User: The target is a small secreted protein from an unclassified Monosporascus, possibly just one domain of it.

Target sequence: MYIKNLLFPLTLGLLMIGAAAMEPLFNITAISARYGNSRIECWQLDSSFDVSTQPGIAGGGVARLGDVSDITYNVIPAQSDGGWHTAPRNQWVAALSGLAYITVPGDESNGLYATSGDILFVADTANVSRRGHRSQYPGLTETVVLQIPTRHGEVPCHTVLHQGPCNANDVALTRGLGI

Starting binder: MTRAERIAENLKRWIEENRAEVESSPSFNTPRMIEIREKILAGKPVSDRDISYFLEVLAKYNSKAVKEILEKA

Computed backbone of the complex, before any changes:
């Protein structure tokens, strides 16, 4: 039995974990823009996970992403460089496999790696960012992502936890995983 | 050596240098990860898919390590 996600502190395995603190936080890395420049940030979304009651996945976590449109399935060659670009729309990006490395101007040494199971929000559209971000795909296999624009360009409500990508601790508490 | 082989060698070094964390982390101790780690440590052939899978797991745990491993390859 492992209780790491619940008790934050490593020292107290006694706490009754039951249904307490059942609101797993939904923290994601995002690409935003400020003063015309793209930034990588860690966001805590206002929406958190609920417990699913859907047959087949009951008891699992569900987070609602809102209305979306025109989802694309993208297969990107290994070891390619997508170059600098702004987001075409405010959109979720869900990584299904492979490895993406994303950087922003002025901080190219502290980029974001996105890989299978990750979801990001990308909001550095041309009207708010001059140069956008750079996408590279340095893995040995193809990278597969879904691009999921919000229906009306909505940006999910959030609090910025810090600059730079979410770290393992930011995300692990949500799902109780060191994944 | 190929780039894949250089990445595998860099992963071997990273595993050896971080043994305590690797052995205690659930993500590195799934059956698939144990098989991949054992191949890497033994110097056995490792497929591109297995190397990429390791990098995907490592990126969630320690993205700085992934950057260093890839840059040195």
């Amino acid at each position: 039995m492992y209780i790491k996600n619940l008790l934050f502190p490593l020292t107290l395995g006694l706490l009754m974990i039951g249904a307490a603190a059942m609101e797993p936080l939904f923290n994601i890395t995002a690409i935003s823009a400020r003063y015309g420049n793209s930034r990588i940030e860690c966001w805590q979304l206002d929406s958190s996970f609920d417990v699913s009651t859907q047959p087949g996945i009951a008891g699992g976590g569900v987070a609602r992403l809102g209305d979306v449109s025109d989802i694309t399935y993208n297969v990107i060659p290994a070891q390619s460089d997508g170059g600098w670009h702004t987001a075409p729309r405010n959109q979720w990006v869900a990584a299904l496999s492979g490895l993406a490395y994303i950087t922003v101007p002025g901080d190219e040494s502290n980029g974001l790696y996105a890989t299978s199971g990750d979801i990001l929000f990308v909001a550095d559209t041309a009207n708010v960012s001059r140069r956008g971000h750079r996408s590279q795909y340095p893995g040995l296999t193809e990278t597969v992502v879904l691009q999921i624009p919000t229906r009306h360009g909505e940006v999910p409500c959030h609090t910025v936890l810090h600059q730079g990508p979410c770290n393992a601790n930011d995300v692990a508490l949500t799902r109780g995983l060191g994944i | 050596m190929t780039r894949a082989e250089r990445i595998a060698e860099n992963l071997k070094r990273w595993i050896e240098e971080n043994r305590a964390e690797v052995e205690s982390s659930p993500s590195f101790n799934t059956p698939r990860m144990i098989e991949i780690r054992e191949k890497i440590l033994a110097g056995k052939p490792v497929s591109d898919r297995d190397i990429s899978y390791f990098l995907e797991v490592l990126a969630k745990y320690n993205s700085k390590a992934v950057k260093e491993i890839l840059e040195k390859a």

Advisor: All structures and outcomes here come from computation, and no affinity is measured.

User: The first design changes binder proline 26 to glutamine and glutamate 56 to alanine. Pro26 makes no lasting contact, while Glu56 hydrogen-bonds to the target's Gly98 backbone, Thr115 and Ser116. Is affinity expected to increase?

Advisor: No, a decrease is expected, and the binder cannot be placed reliably. Alanine cannot supply those hydrogen bonds, the likeliest cause, though losing the loop proline may also matter. The starting binder remains the template for further substitutions.

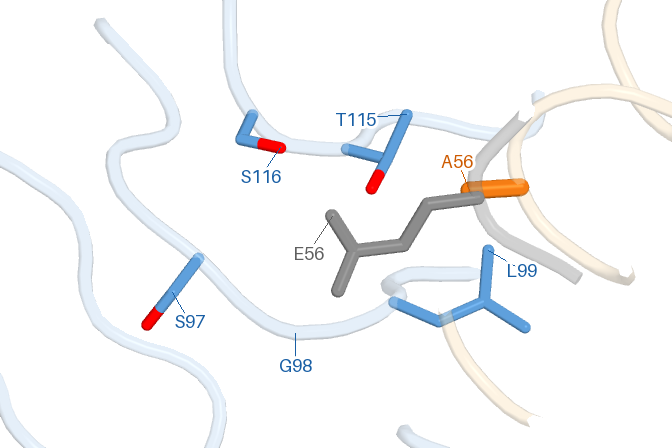
Glutamate 56 to alanine near target Gly98, Thr115 and Ser116, with the old side chain gray, the new one orange and target residues blue. Here and below, any dashes link polar atoms that lie close in one sampled model; only those that persist from model to model count as bonds in the text.

User: Does changing arginine 3 to phenylalanine and isoleucine 51 to leucine make a better binder? Arg3 hydrogen-bonds to the target's Pro138 backbone, and Ile51 rests against its Leu140.

Advisor: No, it is predicted to be on par with the template, which stays. Both new residues touch target Leu140, and Phe3 also reaches Gln79, but the binder's Ala4 and Ile7 lose Leu140. One set of contacts seems to replace another.

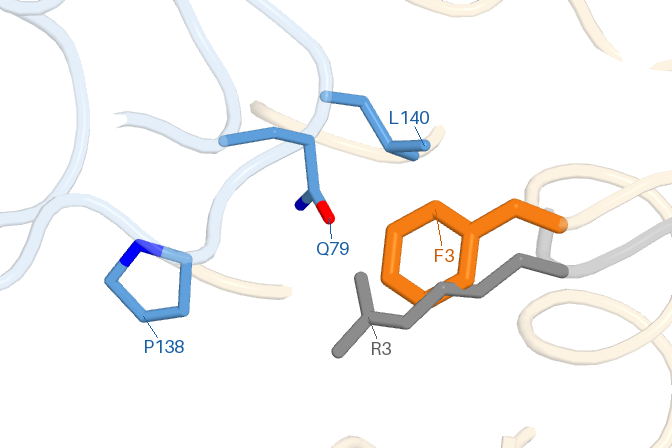
Arginine 3 to phenylalanine, with target Gln79, Pro138 and Leu140.

User: Arg49 grazes target Thr141, while Lys60 touches Thr115, hydrogen-bonds to the Ser116 backbone and forms a salt bridge with Asp118. With arginine 49 to lysine and lysine 60 to glutamine, is binding less or more avid?

Advisor: Less avid, by prediction, so neither is kept. Lys49 still grazes Thr141. Gln60 retains the Thr115 and Ser116 contacts, but being neutral, it loses the salt bridge, which probably explains the decline. Binder Glu56 also loses its hydrogen bond to Thr115.

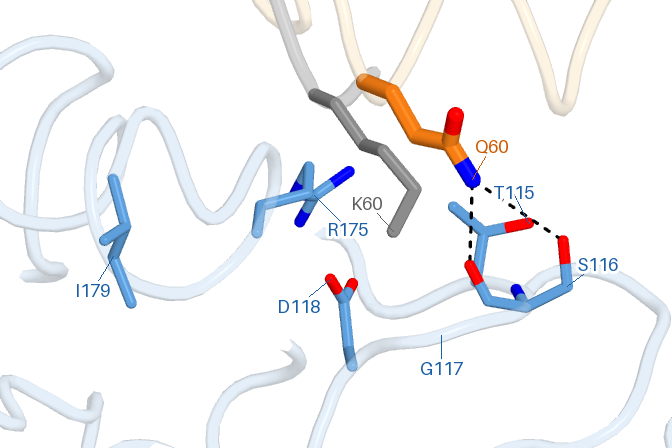
Lysine 60 to glutamine, with target Thr115, Ser116 and Asp118.

User: Would aspartate 48 to alanine with lysine 60 to arginine alter binding? Asp48 lies against target Leu140, and Lys60 pairs with target Asp118.

Advisor: Yes, binding is predicted to weaken, with no dependable placement, and the template stands. Arginine preserves the charge, so its broader tip may fit poorly, but the substitution at 48 could equally be responsible.

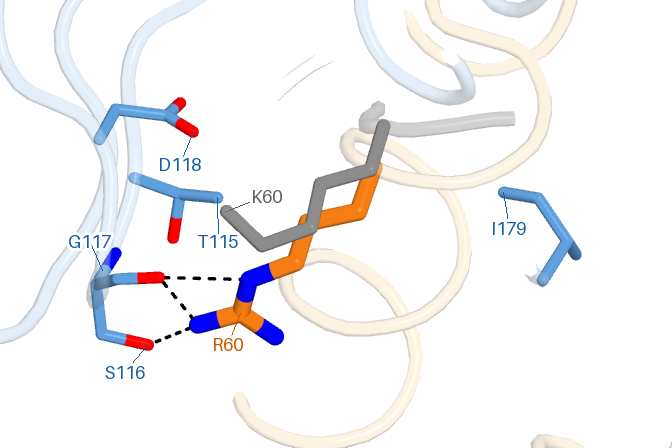
Lysine 60 to arginine, with target Thr115, Ser116 and Asp118.

User: Is affinity expected to rise with arginine 49 to asparagine and serine 52 to leucine? Arg49 only brushes target Thr141, whereas Ser52 hydrogen-bonds to it.

Advisor: No, a large decrease is expected, and both are dropped. The binder's position becomes uncertain. Leucine's branched, nonpolar side chain may suit a hydrogen-bonding site poorly, although Asn49 could share the blame.

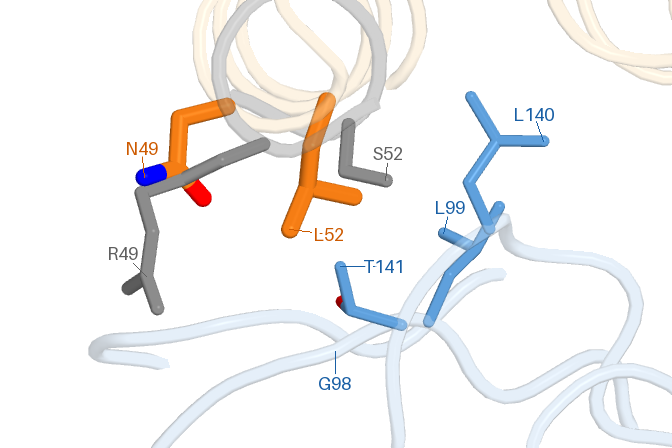
Serine 52 to leucine and arginine 49 to asparagine, with target Leu140 and Thr141.

User: In helix 5, Ser63 skims target Tyr113 and Val66 sits against it. Do serine 63 to proline and valine 66 to leucine give a better binder?

Advisor: Yes, it is the better binder in the predictions and becomes the template. Pro63 settles against Tyr113, binder Ala59 joins it, and Leu66 spans target Tyr113 and Leu99. Fuller hydrophobic cover plausibly outweighs the hydrogen bonds lost by binder Arg3, Ser52 and Glu56. Proline also suits the start of a helix, but neither substitution can be credited alone.

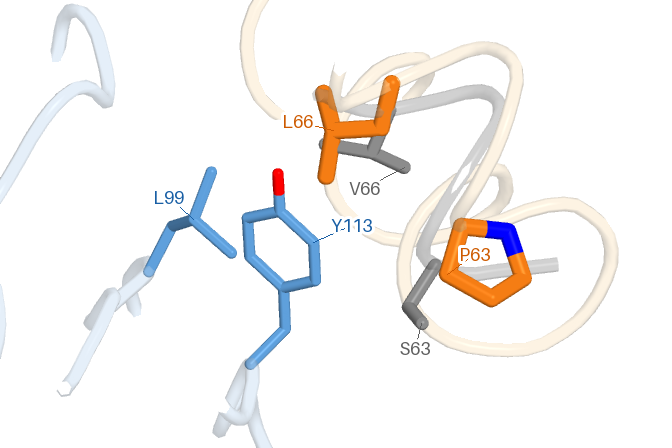
Valine 66 to leucine and serine 63 to proline, with target Leu99 and Tyr113.

User: Does the design with aspartate 48 to lysine and tyrosine 61 to valine bind less or more avidly? Asp48 touches target Leu140, and Tyr61 has no consistent target contact.

Advisor: More avidly, as modelled, and both enter the template. Lys48 still touches Leu140, and Val61 stays off the interface. Binder Arg3 regains its hydrogen bond to the target's Pro138 backbone and Lys67 meets Tyr113, while Ser52 loses hydrogen bonds to the target backbone. Lysine's long hydrocarbon stem may suit leucine better than a carboxylate does, though Val61 could act indirectly.

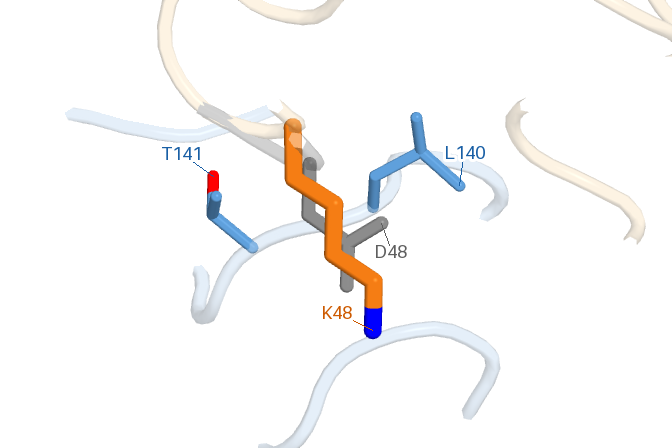
Aspartate 48 to lysine, with target Leu140 and Thr141.

User: Would isoleucine 7 to valine and alanine 59 to valine change binding? Ile7 contacts target Leu140, and Ala59 contacts target Thr115.

Advisor: Yes, weaker binding is predicted, so the template is unchanged. Val7 keeps Leu140, and Val59 reaches target Leu99, Tyr113 and Thr115, but binder Lys48 and Leu70 lose their hold on Leu140 and Tyr113, respectively. Despite hydrogen bonds regained elsewhere, valine may crowd position 59, and it is less suited to helices than alanine. Shortening residue 7 may cost something too.

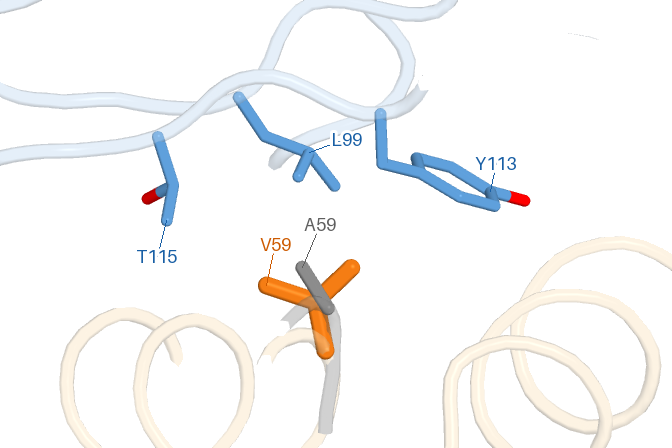
Alanine 59 to valine, with target Leu99, Tyr113 and Thr115.

User: Ser52 now makes only glancing contact with target Leu140 and Thr141. Is serine 52 to glutamine expected to increase affinity?

Advisor: Yes, an increase is expected, and Gln52 joins the template. It hydrogen-bonds to the Leu140 backbone and lies along Thr141, although binder Leu70 slips off target Tyr113. Glutamine seems to combine the reach serine lacks with the polar tip leucine lacks.

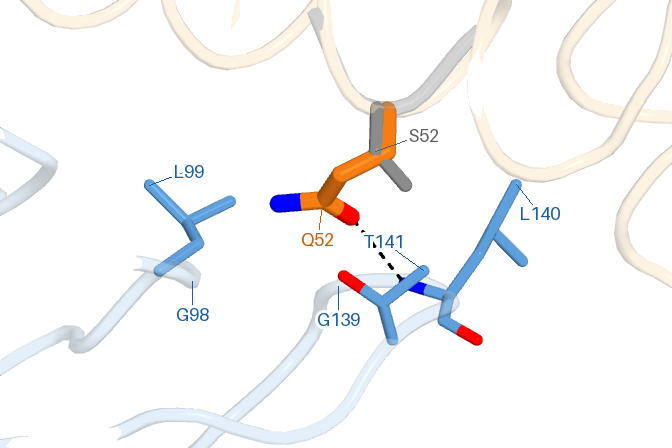
Serine 52 to glutamine, with target Gly139, Leu140 and Thr141.

User: In this template, Ala59 nestles against target Tyr113. Does alanine 59 to glutamate make a better binder?

Advisor: No, it is predicted to be a far poorer binder and is discarded. Glu59 touches target Tyr113 and Thr115 but brings negative charge close to Asp118, while binder Pro63 loses Tyr113. Repulsion probably compounds the crowding suspected with valine.

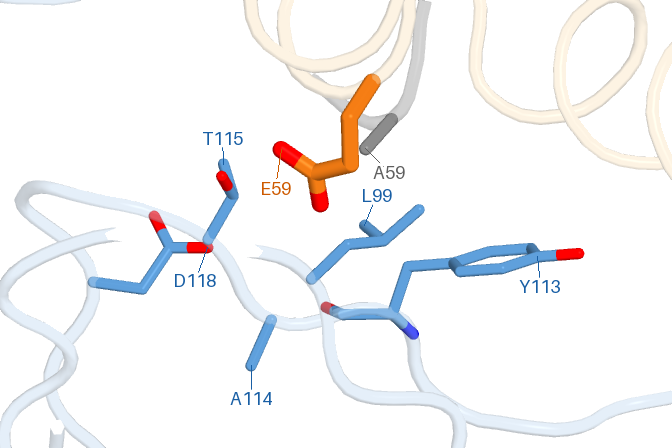
Alanine 59 to glutamate, with target Tyr113, Thr115 and Asp118.

User: Binder Asn62 lies in a loop, without persistent target contact. Is binding less or more avid with asparagine 62 to aspartate?

Advisor: About equally avid, by prediction, so Asn62 stays. Aspartate makes no lasting contact either, and its charge is presumably too remote to matter.

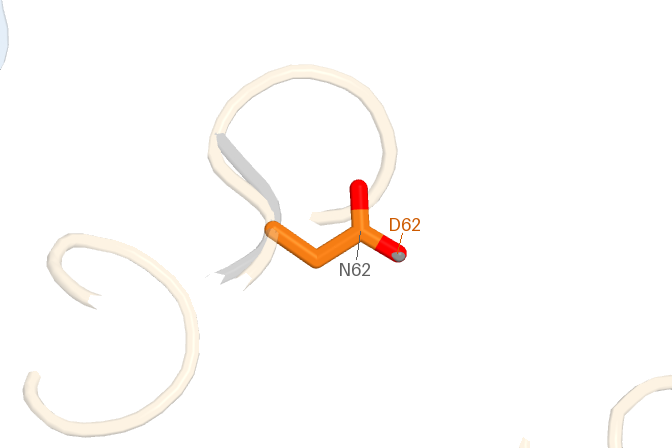
Asparagine 62 to aspartate, with no target residue close enough to draw.

User: Would isoleucine 34 to lysine affect binding? Ile34, in the binder's helix 3, does not engage the target.

Advisor: No, essentially no difference is predicted, and the template holds. Lys34 also lies outside the interface, which likely explains the tolerance.

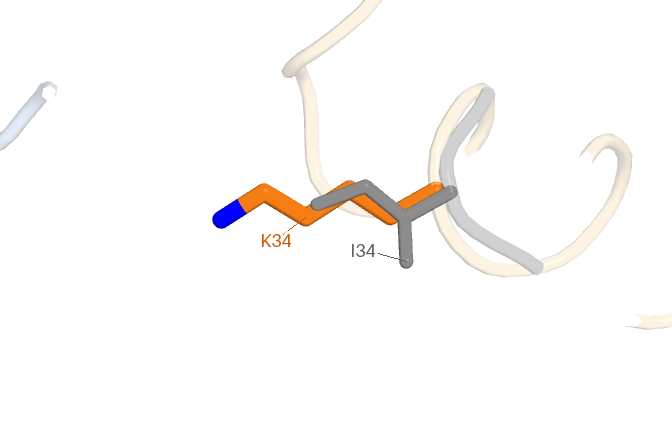
Isoleucine 34 to lysine, with no target residue within drawing range.

User: Is higher affinity expected from leucine 55 to proline and lysine 67 to glutamine? Leu55 lightly touches target Leu99, and Lys67 leans on target Tyr113.

Advisor: No, lower affinity is expected, and neither is retained. Gln67 trades Tyr113 for a hydrogen bond to target Tyr101, and binder Leu70 returns to Tyr113. Pro55 makes no stable contact, and neighbouring Glu56 loses its hydrogen bond to target Thr115. A proline in the middle of helix 4 probably distorts it, though the substitutions cannot be separated.

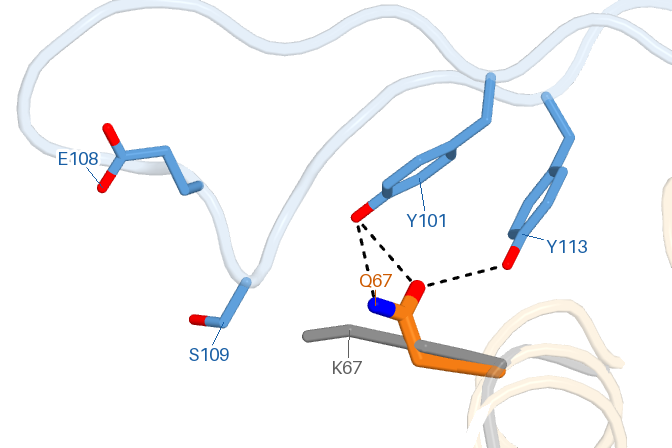
Lysine 67 to glutamine, with target Tyr101, Ser109 and Tyr113.

User: Lys48 now only brushes target Leu140. Does lysine 48 to arginine give a better binder?

Advisor: No, the two are predicted to be on par, so lysine stays. Arg48 lies against Leu140 and hydrogen-bonds to its backbone. These added contacts bring no evident gain, suggesting that either long, positive side chain serves.

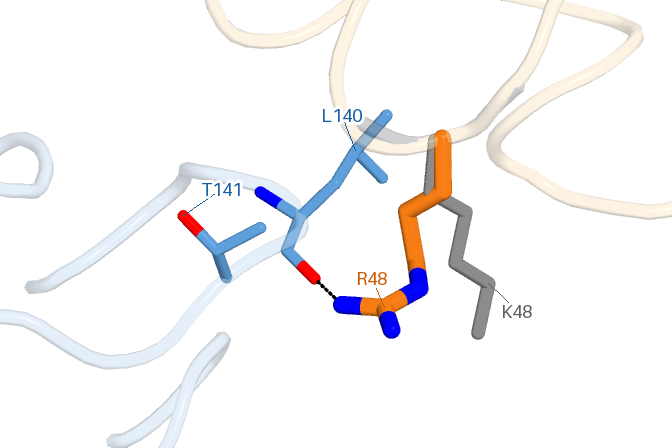
Lysine 48 to arginine, with target Leu140 and Thr141.

User: Arg3 touches target Gln79 and hydrogen-bonds to the Pro138 backbone. With arginine 3 to glutamate, is binding less or more avid?

Advisor: About equally avid, as computed, and the template keeps arginine. Glu3 touches target Gln79 and Leu140 without that hydrogen bond, and binder Ala59 loses target Tyr113. Together with the phenylalanine result, this suggests that neither the charge nor the hydrogen bond is essential here.

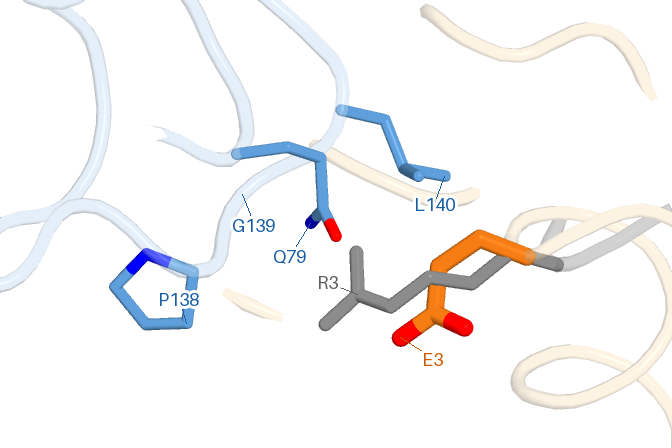
Arginine 3 to glutamate, with target Gln79, Pro138 and Leu140.

User: Which design is best overall?

Advisor: It is the one combining aspartate 48 to lysine, serine 52 to glutamine, tyrosine 61 to valine, serine 63 to proline and valine 66 to leucine. It is predicted to bind far better than the starting binder, with a confidently modelled interface.

Final sequence: MTRAERIAENLKRWIEENRAEVESSPSFNTPRMIEIREKILAGKPVSKRDIQYFLEVLAKVNPKALKEILEKA

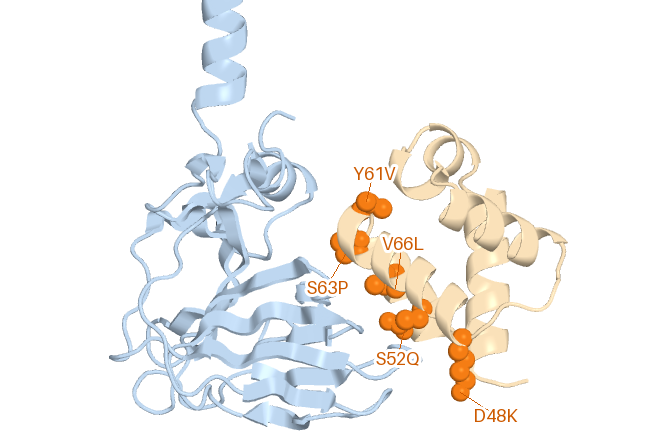
The final complex, with the target pale blue, the binder pale orange and side chains that differ from the start as orange spheres.

User: What does this target want from a binder?

Advisor: The predictions favor hydrophobic cover on two patches, with polar contacts between them. Target Tyr113 and Leu99 form one, met by the binder's small Ala59, Pro63, Leu66 and Lys67, with Leu70 on target Pro138 nearby. Target Leu140 forms the other, met by binder Ala4, Ile7 and Ile51. Beside it, the predictions favor glutamine at 52 to reach the target backbone and, less certainly, lysine or arginine at 48.

Between the patches, they favor keeping binder Glu56 for hydrogen bonds to target Thr115 and Ser116, and Lys60 for the salt bridge with target Asp118, though both were replaced only alongside other substitutions. Binder positions 3, 34 and 62 appear tolerant.

The clearest thing to avoid is negative charge at 59, near target Asp118. On the weaker evidence of paired substitutions, the predictions also disfavor extra bulk at 59, leucine at 52 and proline in the middle of helix 4.